A lone histidine lies among the strand residues of the site considered here, on a phage tail terminator-like protein from Pseudomonas. Isoleucines and small polar side chains share those strands, and the neighboring loops carry an arginine and an aspartate. The starting binder was an 87-residue miniprotein. All complexes described here were modeled, and all binding outcomes were predicted from them rather than measured.

Target sequence: MSQALIKRAFEAALEVYANDKALPVAYPGQAFERPSGMYLSCHAIPALTDSLTLEGDHRLYSGTFQINVIFPAGDGTGDGDEIAQELADHFPLNARFGAVGVQVMTPMSIVAPIITDGLISIPASFSYRLDTN

Starting binder: STMTATVIGEVDGEEKEGTIILDENGEIIEEDFDADKFDFDENEFWVIFDVGGNNLAFDIEANSAEELLDKVQEIAKQLADQFLKNQ

The predicted pose of the binder on its target:
């Protein structure tokens, strides 16, 4: 339940950014036709759910939210690097998202580009945390 | 040092997963990956790499198990260079 709400919270925030930039987003489990230009994908990677009390009435949900900036190889990475930095600014450390109030626990980390199938993917990710009663 | 790739695909609306173990050079050394569990007509997969204490996910398009494993290894070699060999 809470991991689904967390995923929904971050995807909603990403959609706000992507709509403003007119960038398509491939959301997990949704049909998506790859465009010829730049697009984004995203993944919520849950970690182990933990209990902060012996009775199990206080849950800690944690994990990683990753956005990939994806674009054709051959024209350099400058536009992709700019989008990755803007995403880092859109998800700042300590920000809270969604009705559940899930919190960004690390600055967004931008990884060196990965190349496969003539596409460049720039991974950008942060850790999140939600405490519940 | 090894890395683990968890492959996730959708079959009849359900997620199926398999595990691939790769060495520090990005070469496959073990597969708990049953290709018969996956539908390559639904050719979109995502793969979560656990490498050097980092979790990284990528979207992979593959039309066969061989193509999928080749792409996993291609990505793994680049991740190994970034997180395992550059020490």
């Amino acid at each position: 339940m809470s991991q689904a709400l967390i995923k929904r919270a971050f995807e909603a925030a990403l959609e706000v950014y992507a709509n403003d930039k007119a960038l398509p987003v491939a959301y997990p489990g949704q049909a998506f036709e790859r465009p010829s230009g730049m697009y984004l994908s995203c993944h919520a990677i849950p970690a182990l759910t933990d209990s902060l009390t012996l009775e199990g009435d206080h849950r800690l949900y944690s994990g990683t939210f990753q956005i990939n900036v994806i674009f054709p190889a051959g024209d350099g990475t400058g536009d992709g690097d700019e989008i990755a930095q803007e995403l880092a600014d859109h998800f700042p450390l300590n920000a809270r998202f969604g009705a559940v109030g899930v919190q960004v626990m690390t600055p967004m980390s931008i990884v060196a580009p990965i190349i496969t199938d003539g596409l460049i993917s720039i991974p950008a990710s942060f850790s999140y945390r939600l405490d519940t009663n | 040092s090894t890395m683990t790739a968890t492959v996730i695909g959708e079959v009849d609306g359900e997620e199926k997963e398999g595990t691939i173990i790769l060495d520090e050079n990005g070469e496959i050394i073990e597969e708990d990956f049953d290709a018969d569990k996956f539908d390559f007509d639904e050719n979109e997969f995502w793969v979560i790499f656990d490498v050097g204490g980092n979790n990284l996910a990528f979207d992979i398009e593959a039309n066969s198990a061989e193509e999928l494993l080749d792409k996993v290894q291609e990505i793994a070699k680049q991740l190994a260079d970034q997180f395992l060999k550059n020490q």

The binder's fifth strand lay along the target's sheet, with Ala57 making backbone hydrogen bonds to the target's Gln66 and Asn68. The binder's helix covered the target from Val111 to Asp117. Each mutant was built on, and compared with, the best design so far, called the incumbent.

## Mutant 1: position 61

Glu61Trp was predicted to make binding stronger. The glutamate, on the fifth strand, had formed a salt bridge with the target's Arg34, whereas the tryptophan lay against both Arg34 and Phe32. A broad aromatic ring can cover an arginine and a phenylalanine together, which may have been worth more than an exposed ion pair. This mutant became the incumbent.

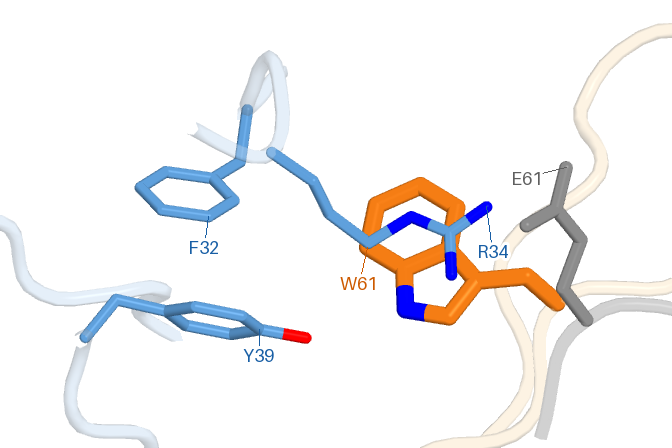
Glu61Trp is shown with the old side chain in gray, the new one in orange and the target's Phe32, Arg34 and Tyr39 in blue. In every panel, a dashed line is a polar contact in that particular model; the discussion ignores those that don't recur across predictions.

## Mutant 2: positions 71, 74 and 79

The Lys71Arg/Glu74Leu/Leu79Ser variant was a far weaker predicted binder than the incumbent and was discarded. On the helix, Arg71 preserved the salt bridge to the target's Asp117. Leu74 still touched the target's Thr116 but could not hydrogen-bond to it, and Ser79 scarcely reached the target's Ile114, which the leucine had covered. Either loss could have contributed.

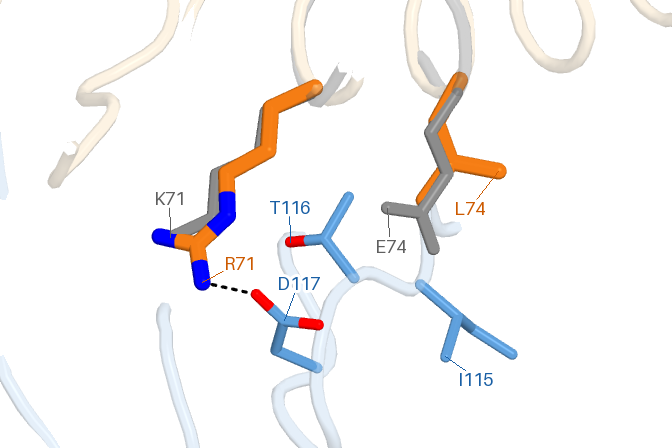
Glu74Leu and Lys71Arg are shown with the target's Ile115, Thr116 and Asp117.

## Mutant 3: positions 55, 59 and 75

When Asn55Ile/Asp59Ser/Ile75Gly was introduced, predicted binding weakened sharply, and the incumbent stood. Ile55 kept contact with the target's Ile45, but Ser59 lost the aspartate's hydrogen bonds to the target's Ser41 and His43. Gly75 left almost nothing against the target's Ile114, and glycine also tends to destabilize helices. Elsewhere, the binder's Glu74 lost its hydrogen bond, and its Glu67 approached the like-charged Asp117 of the target.

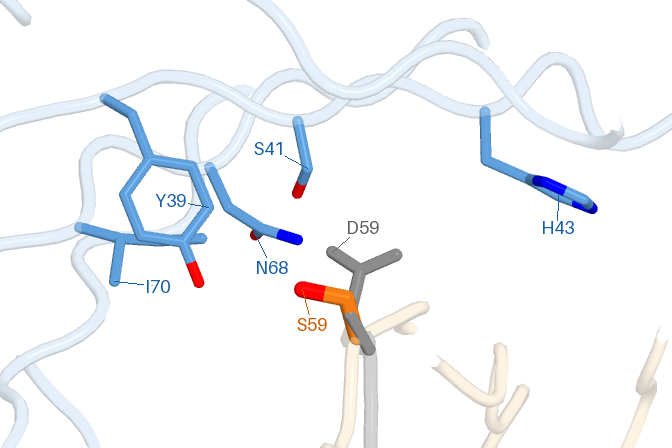
Asp59Ser is shown with the target's Tyr39, Ser41, His43, Asn68 and Ile70.

## Mutant 4: position 50

Asp50Glu made no appreciable difference to predicted binding and was not kept. Neither acid made steady contact with the target from this position on the fourth strand.

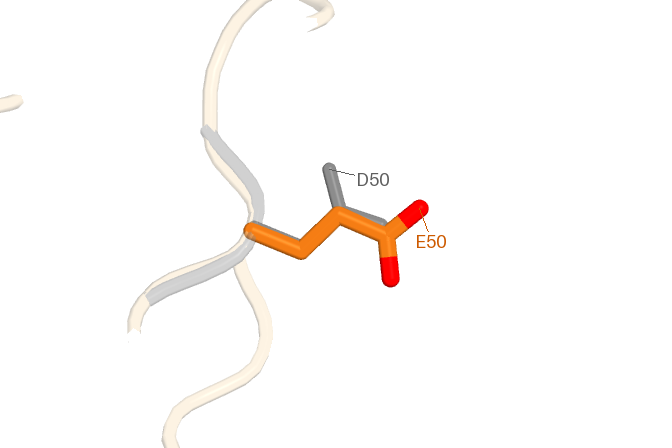
Asp50Glu is shown, with no target residue near enough to draw.

## Mutant 5: positions 48, 58 and 82

The Ile48Tyr/Phe58Ile/Gln82Asn variant was about level with the incumbent in predicted binding and did not replace it. Tyr48, on the fourth strand, reached the target's His43 as well as Ile45. The smaller Ile58 gave up the phenylalanine's packing against the target's Ile114 and Pro123, and Asn82, on the helix, lost the hydrogen bond to the backbone of the target's Ala112. Gains may have offset these losses, including a new bond from the binder's Asp59 to the target's Asn68.

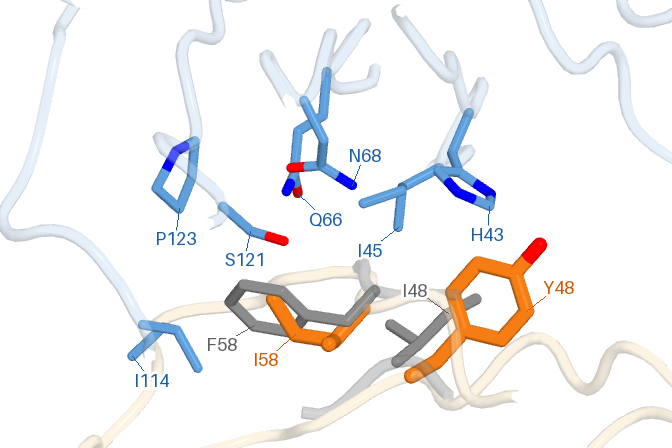
Phe58Ile and Ile48Tyr are shown with target residues including His43, Ile45, Ile114 and Pro123.

## Mutant 6: positions 10, 61 and 79

With Glu10Tyr/Trp61Asp/Leu79Arg in the binder, predicted binding stayed about the same, so the incumbent remained. Asp61 only grazed the target's Arg34 and left Phe32 uncovered, while Tyr10, on the first strand, settled against the target's Gly29. Arg79 maintained contact with the target's Ile114, presumably through its aliphatic stem. The tryptophan was thus dispensable in this combination, perhaps because new contacts compensated.

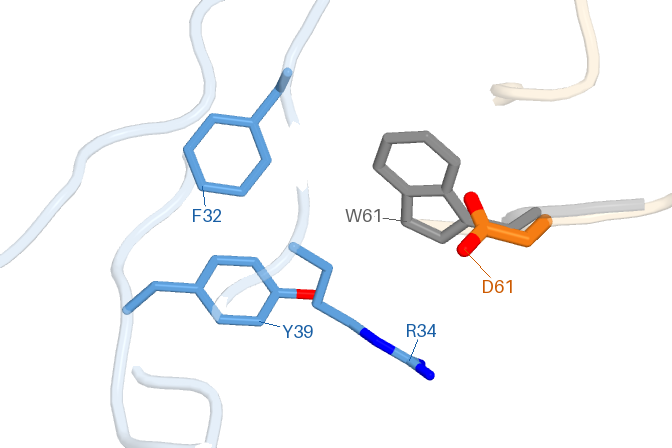
Trp61Asp is shown with the target's Phe32, Arg34 and Tyr39.

## Mutant 7: positions 55, 56 and 75

Asn55Val/Leu56Ile/Ile75Trp made predicted binding much weaker and was rejected. Val55 still met the target's Ile45, and Ile56 remained marginal. Trp75 touched more of the target than the isoleucine had, extending from Ile114 to Thr116 and Ser121. Its bulk may have disturbed the seating of the helix, since the binder's Glu67 again neared the target's Asp117, although the mutations were not tested separately.

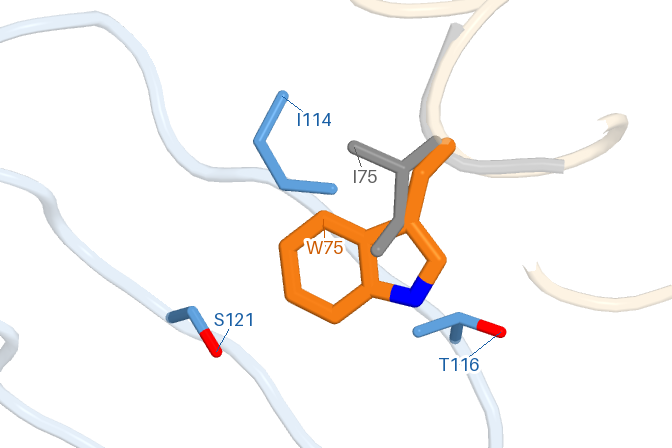
Ile75Trp is shown with the target's Ile114, Thr116 and Ser121.

## Mutant 8: positions 46, 61 and 79

The Trp46Asn/Trp61Tyr/Leu79Trp variant was predicted to bind much as the incumbent did and was set aside. Asn46, on the fourth strand, largely lost the target's Pro28 and His43. Tyr61 kept the target's Arg34 but not Phe32, and Trp79 only brushed Ile114. The binder's Asp59 and Gln82 also lost hydrogen bonds. Although its Leu56 and Phe58 gained packing, the contacts do not readily explain why so much loss was tolerated.

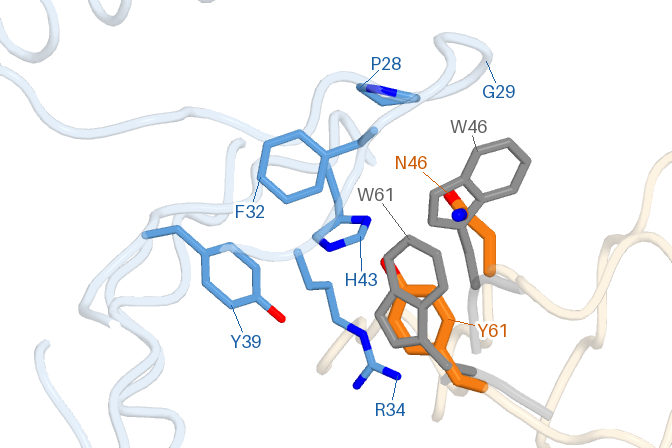
Trp61Tyr and Trp46Asn are shown with target residues including Pro28, Phe32, Arg34 and His43.

## Mutant 9: positions 20, 57 and 82

Once Ile20Leu/Ala57Pro/Gln82Ser was introduced, predicted binding fell steeply, and the mutant was dropped. Position 20 made no steady target contact, and Ser82 lost the hydrogen bond to the target's Ala112. Pro57 retained backbone bonding to the target's Gln66 and Asn68 in the model, so the contacts explain little of the decline. Proline lacks an amide hydrogen, however, and may have strained this closely paired part of the strand.

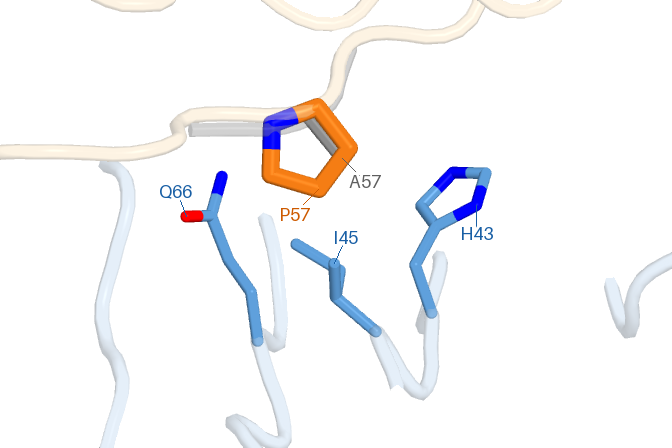
Ala57Pro is shown with the target's His43, Ile45 and Gln66.

## Mutant 10: positions 56, 57 and 61

Leu56Ser/Ala57Asn/Trp61Glu left predicted binding essentially unchanged and was not adopted. Ser56 and the Asn57 side chain both hydrogen-bonded to the target's Gln66, and the backbone pairing survived. Glu61 recovered its salt bridge with the target's Arg34. The new polar contacts may have made up for the missing tryptophan.

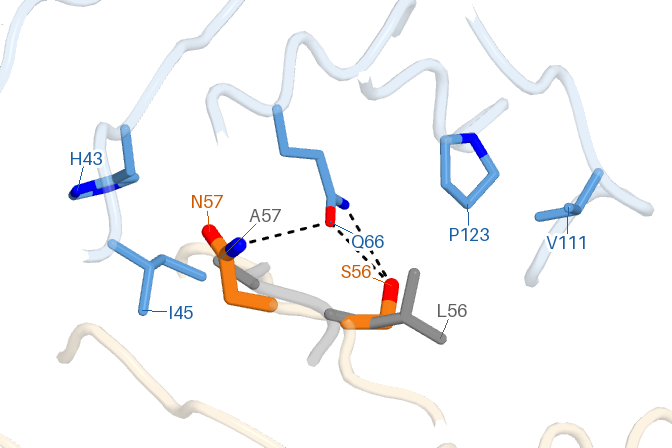
Ala57Asn and Leu56Ser are shown with the target's His43, Ile45, Gln66, Val111 and Pro123.

## Mutant 11: positions 56, 74 and 82

The Leu56Val/Glu74Met/Gln82Met variant was expected to bind far more weakly than the incumbent and went no further. Val56 met the target's Pro123, and Met82 spread across its Val111, Ala112 and Ile114. Yet the methionines forfeited the helix's hydrogen bonds to the target's Thr116 and Ala112. The binder's Trp61 also left the target's Phe32, and its Glu67 approached Asp117. Added nonpolar contact apparently could not cover these costs.

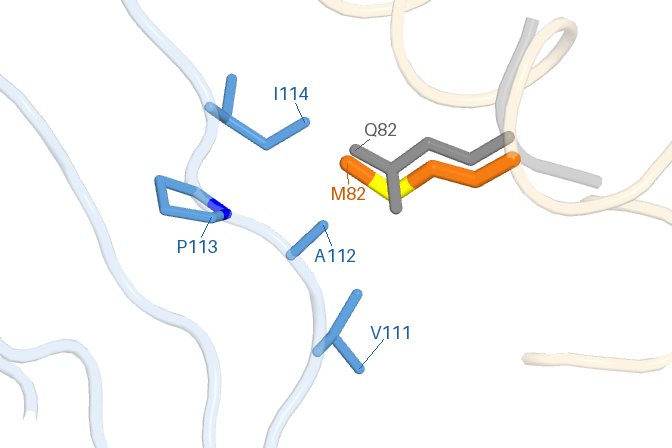
Gln82Met is shown with the target's Val111, Ala112, Pro113 and Ile114.

## Mutant 12: positions 42, 44 and 55

When Glu42Lys/Glu44Gln/Asn55Pro was introduced, predicted binding improved, and all three mutations were carried forward. Lys42, in a loop, made no steady target contact, and Gln44 only skimmed the target loop around Gln30. Pro55 touched the target's Thr64 as well as Ile45, while the binder's Gln82 shifted its backbone partner from Ala112 to Pro113. Proline may have both stiffened this end of the strand and added packing, but the binder's reduced negative charge could also have helped.

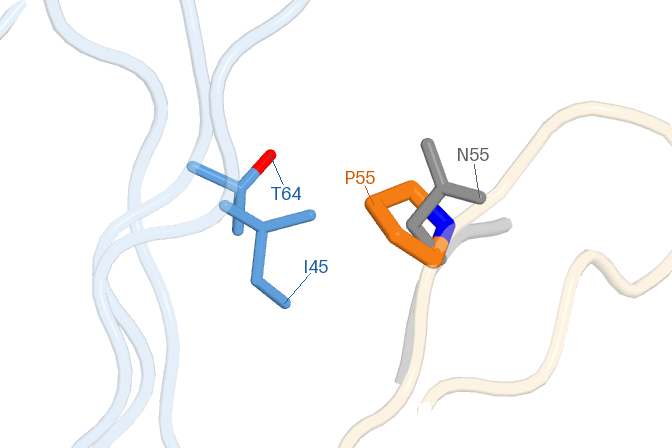
Asn55Pro is shown with the target's Ile45 and Thr64.

## Mutant 13: position 72

Val72Ala had little effect on predicted binding and was not retained. Although it sat on the interface helix, neither side chain engaged the target steadily.

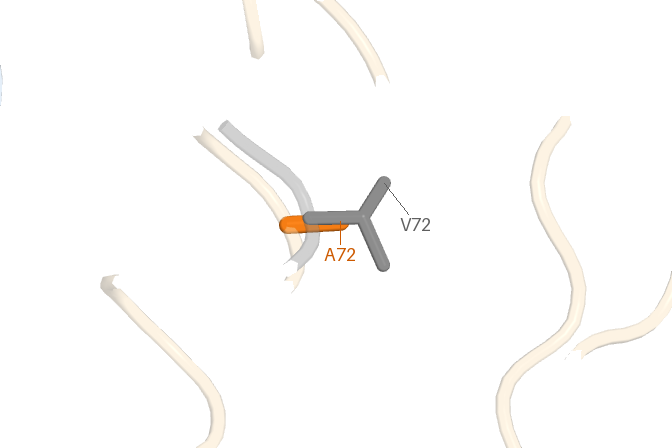
Val72Ala is shown, with no target residue within drawing range.

## Mutant 14: positions 55, 58 and 78

The Pro55Gln/Phe58Leu/Gln78Leu variant was a much weaker binder than the incumbent in the prediction and was discarded. Gln55 made only slight contact with the target's Ile45 and lost Thr64, while Leu58 kept the target's Ile114 but lost Pro123. Leu78 surrendered the glutamine's packing and its hydrogen bond to the backbone of the target's Ile115. The binder's Ile48, Glu74 and Ile75 lost packing too, suggesting that both strand and helix had loosened.

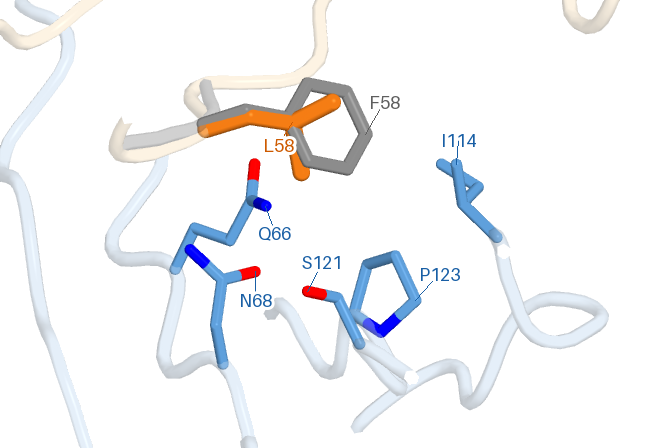
Phe58Leu is shown with the target's Gln66, Asn68, Ile114, Ser121 and Pro123.

## Mutant 15: positions 10, 16 and 61

With Glu10Val/Lys16Val/Trp61Phe introduced, predicted binding strengthened, and this mutant became the incumbent. Val10 only grazed the target's Gly29, and Val16 made no steady contact, though valines generally suit strands. Phe61 kept the target's Arg34 but released Phe32. The binder's Gln44 now rested against the target's Ala31 and Phe32 and hydrogen-bonded to the Gln30 backbone. The smaller ring may have made room for it, but no single mutation could be credited.

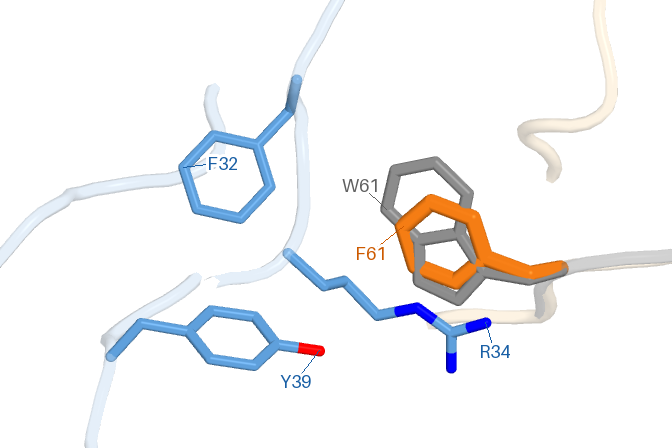
Trp61Phe is shown with the target's Phe32, Arg34 and Tyr39.

## Mutant 16: position 54

Asn54Gln made predicted binding neither stronger nor weaker and was not kept. Despite adjoining the binder's Pro55, neither amide found a steady partner on the target.

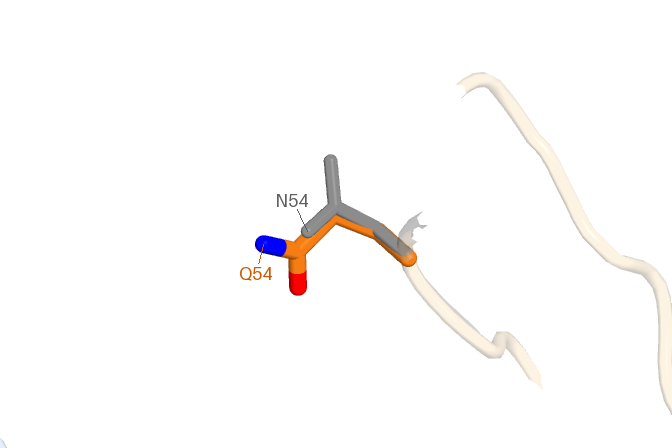
Asn54Gln is shown, with no target residue close enough to appear.

## Mutant 17: position 17

The Glu17Ser variant was comparable to the incumbent in predicted binding and was set aside. It removed a charge from the second strand, at a position without steady target contact before or after.

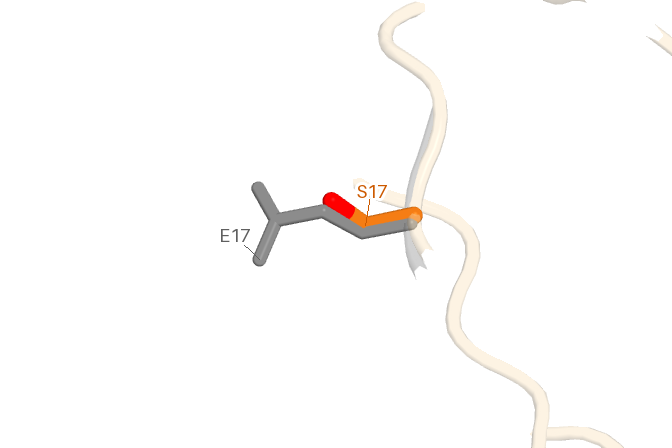
Glu17Ser is shown, with no target residue near enough to include.

## Mutant 18: positions 25, 54 and 74

When Asn25Asp/Asn54Gln/Glu74Gln was introduced, predicted binding held about steady, and the incumbent stayed. Positions 25 and 54 did not engage the target. Gln74 lost the hydrogen bond and most contact with the target's Thr116, against which the binder's Ile75 now packed. That bond was therefore not essential here.

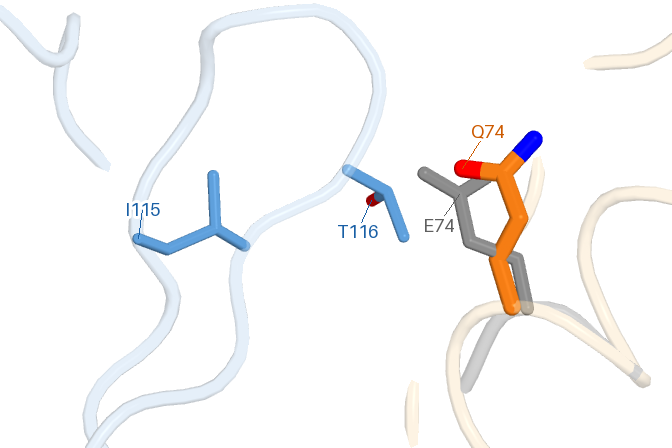
Glu74Gln is shown with the target's Ile115 and Thr116.

## Mutant 19: position 31

Glu31Lys left predicted binding much as it was and was not adopted. The charge reversal lay on the third strand, where neither residue made steady target contact.

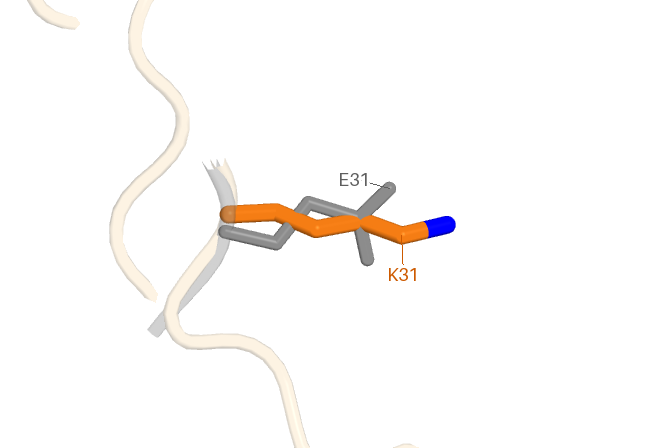
Glu31Lys is shown, with no target residue close enough to draw.

## What the predictions favored

The best design overall was mutant 15, which differed from the start by Glu10Val/Lys16Val/Glu42Lys/Glu44Gln/Asn55Pro/Glu61Phe. It was predicted to bind far more strongly than the starting binder, and its interface was modeled with confidence.

Final binder: STMTATVIGVVDGEEVEGTIILDENGEIIEEDFDADKFDFDKNQFWVIFDVGGNPLAFDIFANSAEELLDKVQEIAKQLADQFLKNQ

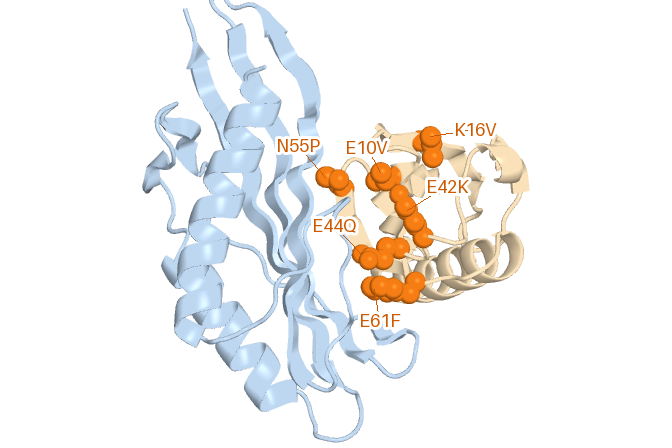
The final complex is shown with the target in pale blue, the binder in pale orange and the side chains that differ from the start as orange spheres.

The predictions favored a strand paired with the target's Gln66 and Asn68 through the backbone of binder residue 57, where alanine or asparagine was accommodated. Around it, the binder's Ile48 and Pro55 covered the target's Ile45, Trp46 lay against His43, and Asp59 hydrogen-bonded to Ser41, His43 and Asn68. At the target's Arg34 loop, an aromatic residue at binder position 61 was favored, though not indispensable, with Gln44 bonding to the loop's backbone.

The target's Ile114 was best served by a nonpolar cluster from the binder's Phe58, Ile75 and Leu79. Polar helix residues bordered it, with Gln78 and Gln82 bonding to the target's backbone, Glu74 to its Thr116 and Lys71 to its Asp117. Several of these contacts could be lost in particular combinations, and single mutations outside the interface changed little.

The large predicted losses all came from combined mutations, so the cautions remain inferences. They argued against glycine or tryptophan at binder position 75, proline at 57, serine at 59 or 79, and nonpolar replacements at 74, 78 or 82. They also disfavored arrangements that brought the binder's Glu67 close to the target's Asp117.